# Reading a nanobody interface through its substitutions

The target is a bacterial GIY-YIG domain-containing protein: MLMAFYVYIMANRRNGTLYIGSTDDLARRVFEHQSQVRGFTAKYGCTMLVWFERHETRESALIRERRLKEWLRSWKLMLIEESNPDWRDLGSDFLG

The starting binder is a nanobody (VHH): EVQLVESGGGLVQAGGSLRLSCVASGIISFRDPMAWYRQPPGNERDWVATILRSRTLYADSVKGRFTVSRDNAKNTLYLQMNSLEPEDTATYYCWDPDNEIWGQGTLVTVSS

Here is the predicted structure of the unmutated complex.
């Protein structure tokens, strides 16, 4: 069984509210965020997957997630815009 | 163990220029952001500049005068400081947020 872990960022719009998380099933987790009627992403509309990063272990993903949450907001925006300057919803293009 | 070593500081007249270097000993990935900070005498450490690949961001106080760059082949981060002012006097540090390590710093003194 091939195991992969992901750190990801959801947003409600360009330069908007950000949600950072990690998961072992990115497609399912993105769908859950888009389908929720309660919780942070429902409250703020953070339904676009704007960035993600694959990790080989759960530990590596958890460490990365914690460190990203501590970054200055401007650095998080730089990270997103380096790979996704147009703030496209990556969920439909990269997951399949 | 990974270490960051700054160099290039010194005494310079107002209006002058200096180029600081931050050399990594060991293997460092420069794919994530790297940053310069400075600590003026008797003050807290202030953010100066950040570089991530081709993107750069600067504190308002240094925009147009300072340029951050890197040379991945040499594992070196640079800060070119032009039009220096006495308020730029500080110990300058490089910061690797991914590994959570600071350099030991290099002192820049700008005389009027």
């Amino acid at each position: 069984m091939l195991m992969a872990f992901y750190v990801y960022i959801m947003a409600n719009r360009r330069n908007g509210t950000l949600y950072i998380g990690s998961t072992d099933d990115l497609a399912r987790r993105v769908f859950e965020h888009q389908s929720q009627v309660r919780g942070f992403t429902a409250k703020y509309g953070c339904t676009m997957l704007v960035w993600f990063e694959r990790h080989e272990t759960r530990e590596s993903a958890l460490i990365r997630e914690r460190r990203l949450k501590e970054w200055l907001r401007s650095w998080k925006l730089m990270l997103i815009e380096e790979s996704n300057p147009d703030w496209r919803d990556l969920g439909s293009d990269f997951l399949g | 163990e990974v270490q960051l070593v700054e160099s290039g500081g010194g005494l310079v007249q107002a209006g002058g220029s200096l180029r600081l270097s931050c050399v990594a000993s060991g293997i460092i990935s420069f794919r994530d952001p790297m940053a310069w900070y400075r600590q003026p005498p008797g003050n807290e450490r202030d953010w100066v500049a950040t570089i991530l690949r081709s993107r750069t961001l600067y504190a308002d106080s240094v925009k147009g005068r300072f340029t951050v760059s890197r040379d991945n082949a040499k594992n070196t981060l640079y800060l070119q400081m032009n039009s220096l002012e006495p308020e730029d006097t500080a110990t300058y540090y490089c910061w690797d947020p991914d590994n959570e390590i600071w350099g030991q710093g290099t002192l820049v003194t700008v005389s009027s």

The site is mostly helical. Target W75, M78 and L79, with loop residues W71 and L72, offer a hydrophobic patch, flanked by R64, R67 and E70 on one side and E81 and E82 on the other. All three of the binder's CDR loops reach it.

Every complex here is a computer model, and every outcome is predicted from those models, not measured. Residues are numbered sequentially along each chain, not by an antibody scheme. Each trial modifies the reference, meaning the best design so far.

## Trial 1: L52D

Binder L52, in CDR2, lies against target M78, L79 and E82. What happens with aspartate there?

Prediction: The variant is expected to be a weaker binder, and the reference stays. It has no reliable pose. Aspartate probably gives up hydrophobic contact while bringing a negative charge near target E82.

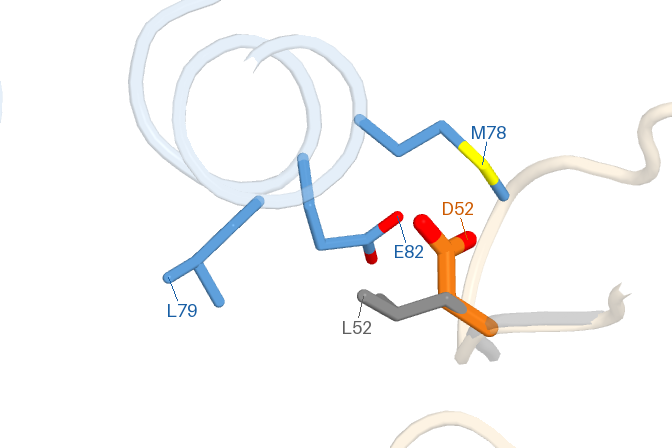
Binder L52D, overlaid on the earlier pose, with the old side chain gray, the new one orange, and target M78, L79 and E82 blue. Dashes in these pictures mark polar contacts in a single prediction; the discussion ignores those that don't recur across predictions.

## Trial 2: T56V/L57I

In CDR2, binder T56 grazes target M78 and L57 rests on it. How do valine and isoleucine compare?

Prediction: A weaker binder is expected, so neither is kept. The model cannot place it confidently. Isoleucine branches nearer the backbone and may fit M78 less well, but either substitution could be responsible.

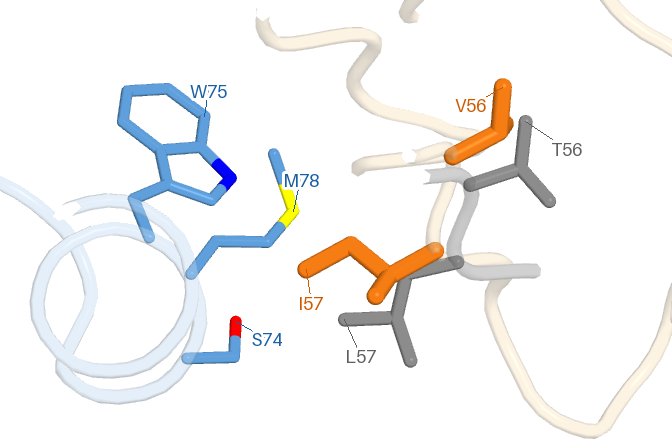
Binder T56V/L57I beside target S74, W75 and M78.

## Trial 3: L57Y

What if only binder L57, lying on target M78, changes, this time to tyrosine?

Prediction: This too is expected to be a weaker binder and is dropped. No dependable pose emerges. Although aromatic rings often pair well with methionine, this spot may favor leucine's size and shape.

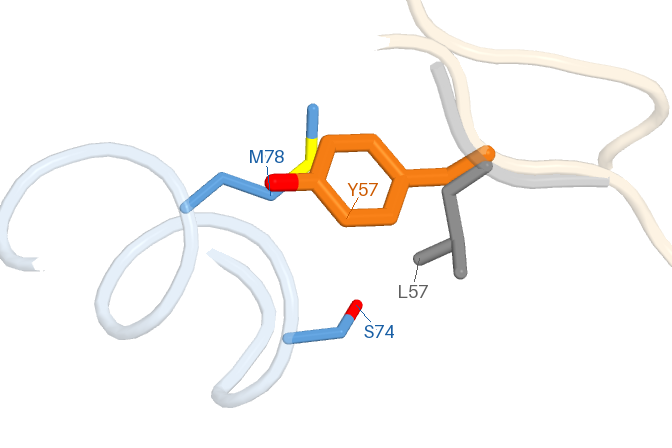
Binder L57Y, overlaid on the earlier pose, near target S74 and M78.

## Trial 4: S29N

Binder S29, in CDR1, has no lasting contact with the target. Does asparagine make a difference?

Prediction: The reference stands, as the variant is expected to be a weaker binder. Its placement is uncertain, and the contacts offer no explanation.

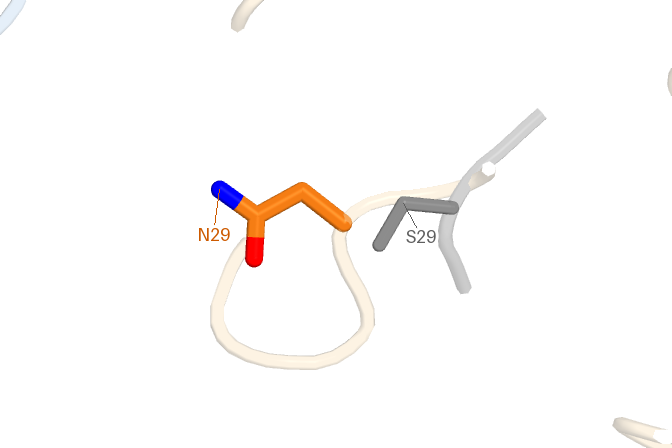
Binder S29N, with no target residue near enough to draw.

## Trial 5: S54P/R55A/L57F

In CDR2, binder S54 brushes target E82, R55 lies along E81 and E82, and L57 meets M78. What follows from proline, alanine and phenylalanine?

Prediction: The combination is expected to be a weaker binder and is set aside. It finds no convincing pose. A stiffer loop, the loss of arginine beside the glutamates, or a bulkier position 57 could each contribute.

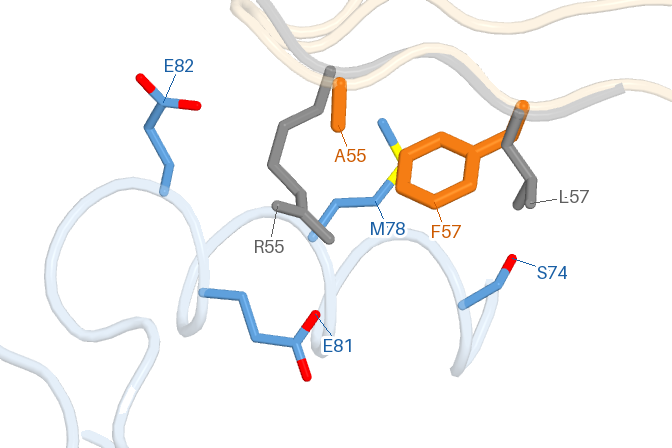
Binder R55A and L57F, overlaid on the earlier pose, with target S74, M78, E81 and E82.

## Trial 6: A35L

Binder A35, in CDR1, touches target W75. What does the larger leucine do?

Prediction: It is expected to make a stronger binder, and becomes the reference. L35 still meets W75, perhaps covering more of the ring. Binder L52 now reaches W75, R53 forms a salt bridge with target E53, and D98 hydrogen-bonds to target W71. In exchange, binder T50 loses its hydrogen bond and packing with W75, and E100 stops packing against target R67.

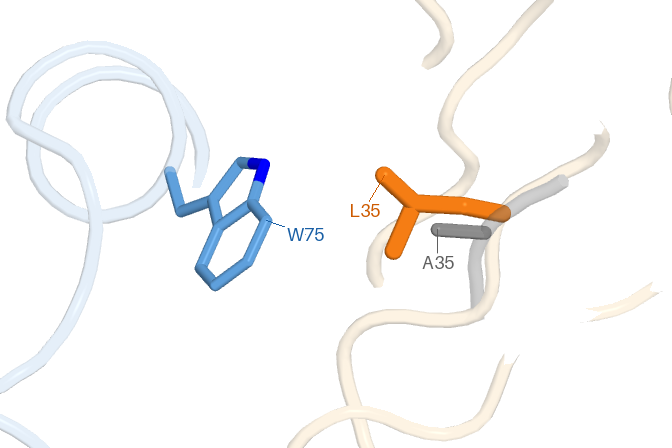
Binder A35L next to target W75.

## Trial 7: P33L/R53K

Binder P33, in CDR1, sits on target W71 and W75. Binder R53, in CDR2, forms salt bridges with target E53 and E82, close to the like-charged R64. How do leucine and lysine fare?

Prediction: The pair is expected to give a stronger binder, and both carry forward. L33 keeps both tryptophans. K53 retains the E53 bridge but only packs against E82. Binder W95 gains contact with W75, while binder D32 comes near the like-charged target E53. Better hydrophobic coverage may explain the gain, though neither substitution is isolated.

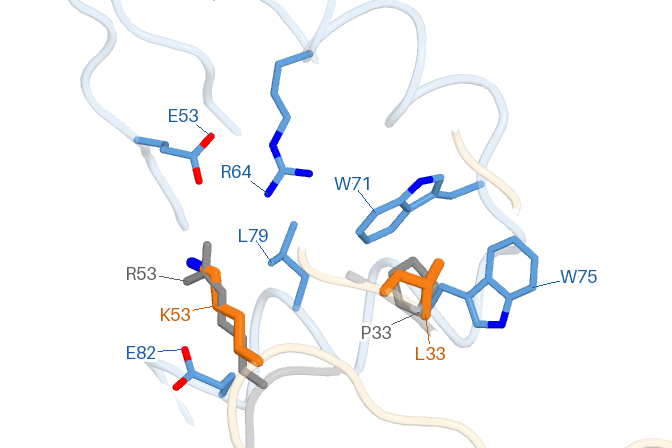
Binder P33L/R53K among target E53, R64, W71, W75, L79 and E82.

## Trial 8: L35W/S54K/D98E

Binder L35 contacts target W75, S54 hydrogen-bonds to target E82, and D98, in CDR3, touches target R67 and hydrogen-bonds to W71. What if all three grow?

Prediction: A much weaker binder is expected, and the reference is unchanged. No trustworthy pose is found. Tryptophan may crowd W75, and the longer lysine and glutamate may miss the hydrogen bonds their predecessors make.

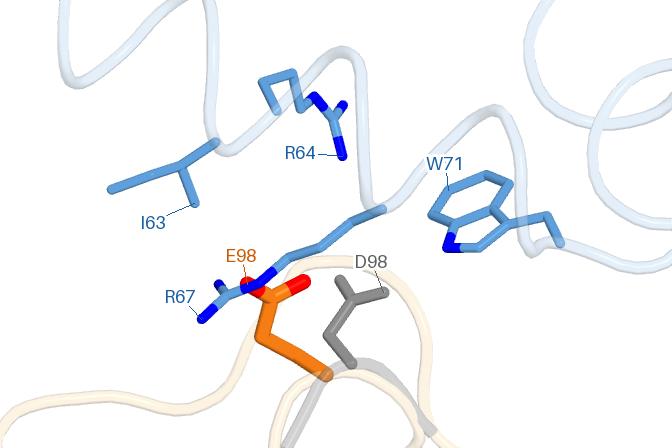
Binder D98E, overlaid on the earlier pose, with target I63, R64, R67 and W71.

## Trial 9: L57F/P97V

Binder L57 rests on target M78, and P97, in CDR3, on target W75. Do phenylalanine and valine suit these spots?

Prediction: The variant is expected to be a much weaker binder and is discarded. Its pose is unresolved. Another ring at position 57 may fit poorly, or CDR3 may need proline's rigidity.

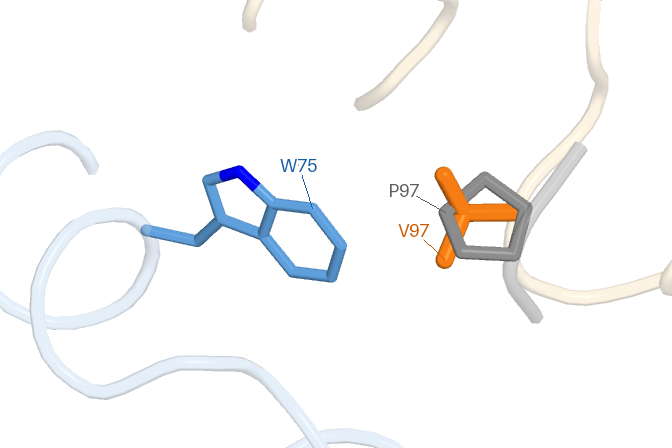
Binder P97V beside target W75.

## Trial 10: I28T/S29N/E100R

Binder I28 and S29, in CDR1, make no steady target contact. Binder E100, in CDR3, lies near the like-charged target E70. What do threonine, asparagine and arginine bring?

Prediction: Together they are expected to make a stronger binder, the new reference. R100 forms a salt bridge with E70, while T28 and N29 stay clear of the target. Turning repulsion into attraction is the likeliest reason, especially as S29N alone fared worse earlier, but E100R is not tested separately.

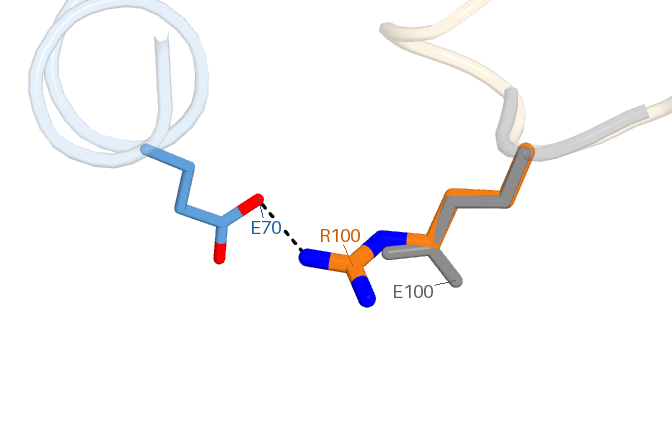
Binder E100R facing target E70.

## Trial 11: L35A/L52R

Binder L35 touches target W75, and L52 spans target W71, W75, M78 and L79. What comes of restoring alanine and introducing arginine?

Prediction: This design is expected to be a stronger binder and takes over as the reference. A35 still touches W75. R52 leaves the tryptophans and nears the like-charged target R64, but keeps M78 and L79 and forms a salt bridge with target E82. Arginine's long stem and charged tip plausibly suit this mixed surface.

Binder framework residues join in, Y37 on W75 and W47 on target L72 and W75, perhaps because alanine leaves room. Binder T50, S54 and R55 lose their links to target M78, E82 and E81, respectively. Credit cannot be divided between the substitutions.

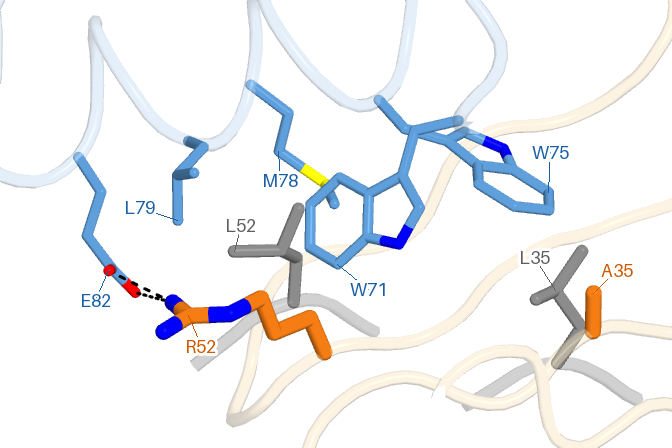
Binder L35A/L52R with target W71, W75, M78, L79 and E82.

## Trial 12: R55M

Binder R55 lies against target M78 and E82. How does uncharged methionine compare?

Prediction: It is expected to make a much weaker binder, so arginine stays. M55 touches the same residues, but the pose shifts and binder L57 loses target W75. Positive charge near the target's glutamates probably matters even without a salt bridge.

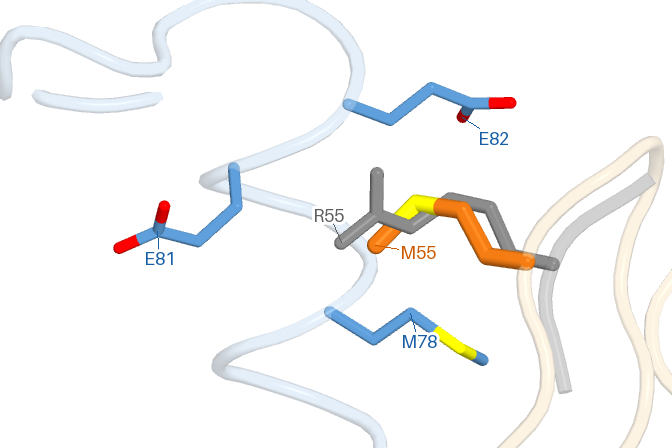
Binder R55M near target M78, E81 and E82.

## Trial 13: D98S/R100G

Binder D98 makes a backbone hydrogen bond with target R67. Binder R100 lies against R67, despite their like charges, and pairs with target E70. What do smaller residues do?

Prediction: The variant is expected to be a much weaker binder and is not kept. S98 and G100 only skim the target. Binder W47 and L57 lose target W75, and R52 loses M78, although W95 and P97 gain tryptophan contacts. Losing the hydrogen bond and salt bridge likely loosens CDR3's hold.

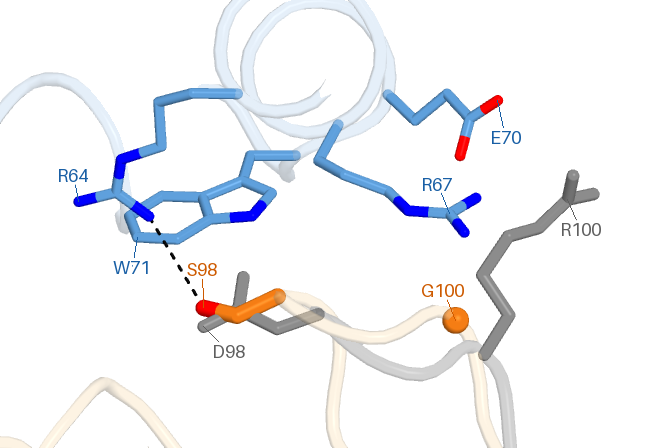
Binder D98S/R100G with target R64, R67, E70 and W71.

## Trial 14: L33Y/R55M/R100N

Binder L33 covers target W71 and W75, R55 meets M78 and E82, and R100 pairs with E70. What happens with tyrosine, methionine and asparagine?

Prediction: The reference holds, because a much weaker binder is expected. The model settles on no clear pose. R55M is already costly alone, so the effects of a ring at position 33 and a neutral position 100 remain uncertain.

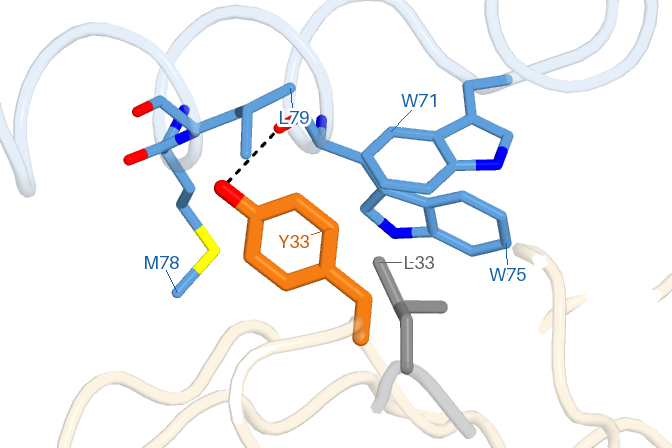
Binder L33Y beside target W71, W75, M78 and L79.

## Trial 15: L33P/R52L

Binder L33 contacts target W71 and W75, while R52 lies on M78 and L79 and pairs with E82. What if both revert to their starting residues?

Prediction: The reversion is expected to be a much weaker binder and is dropped. P33 keeps both tryptophans, and L52 touches W71, M78, L79 and E82 without the salt bridge. Binder R55 gains a bridge to target E81, but W47 and L57 lose W75. The thinner packing around W75 and the lost E82 bridge may both count.

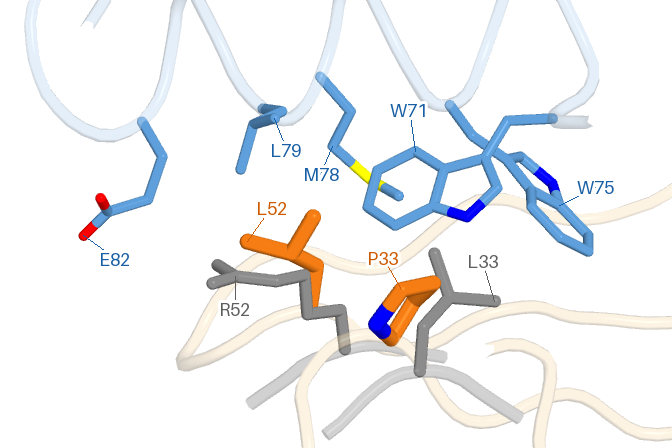
Binder L33P/R52L among target W71, W75, M78, L79 and E82.

## Trial 16: A35T/D98T

Binder A35 touches target W75, and D98 has its backbone hydrogen bond with target R67. How does threonine do at both positions?

Prediction: It is expected to give a weaker binder, leaving the reference in place. Both contacts persist, so they do not explain the result. A hydroxyl beside W75, or lost negative charge near R67, might be unfavorable.

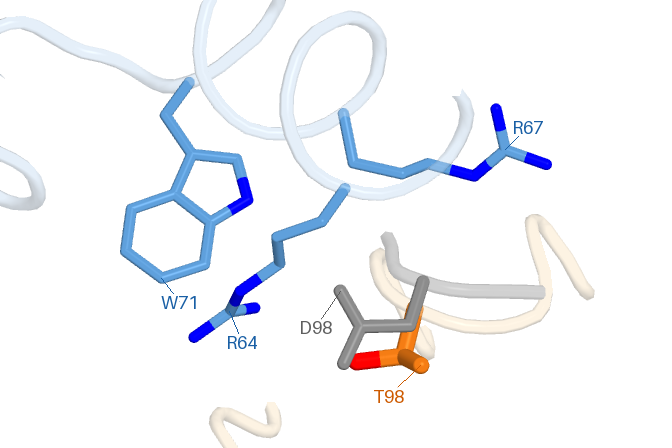
Binder D98T near target R64, R67 and W71.

## Trial 17: K53R

Binder K53 forms a salt bridge with target E82. Does arginine change anything?

Prediction: The variant is expected to be about as strong a binder, and lysine stays. R53 keeps the bridge and adds packing against E82, suggesting that either positive side chain serves.

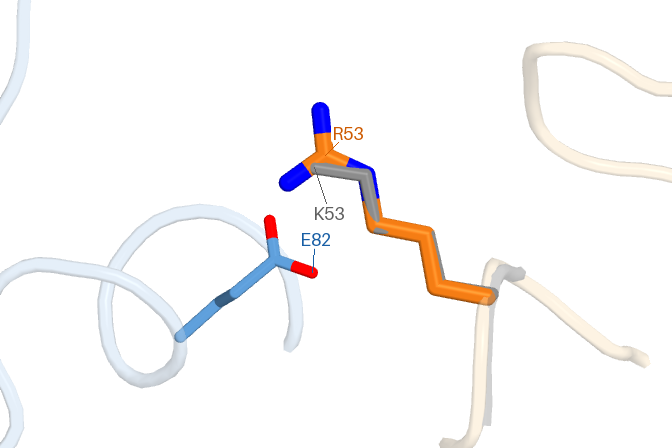
Binder K53R beside target E82.

## The final design and what the target favors

The best design overall comes from trial 11 and carries I28T/S29N/P33L/L52R/R53K/E100R: EVQLVESGGGLVQAGGSLRLSCVASGITNFRDLMAWYRQPPGNERDWVATIRKSRTLYADSVKGRFTVSRDNAKNTLYLQMNSLEPEDTATYYCWDPDNRIWGQGTLVTVSS

It is expected to be a much stronger binder than the start, though its modelled interface is only moderately confident.

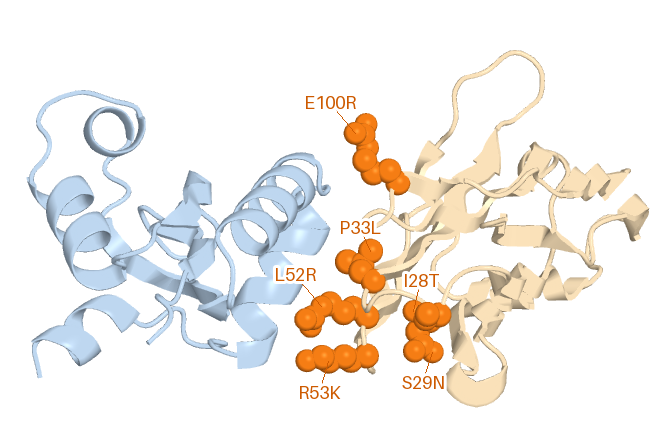
The final complex, with the target pale blue, the binder pale orange, and side chains that differ from the start as orange spheres.

The predictions favor a close, largely hydrophobic surround for target W75, supplied by binder L33, A35, Y37, W47, T50, L57 and P97. T50 adds a hydrogen bond, and L33 also covers target W71. At position 35, leucine helps in the starting design, while alanine suits the one carrying R52.

At the edges, they favor long, positive binder side chains: R52 across target M78 and L79 toward E82, lysine or arginine at 53, R55 beside E82, and R100 opposite target E70. Binder D98 is best left in place beside target R67.

They disfavor aspartate at binder position 52 and methionine or tyrosine in place of R55 and L57, respectively. On less direct evidence, from combined substitutions, it also seems best to avoid other replacements for L57, tryptophan at 35, and the loss of P97 or of the charges at 98 and 100.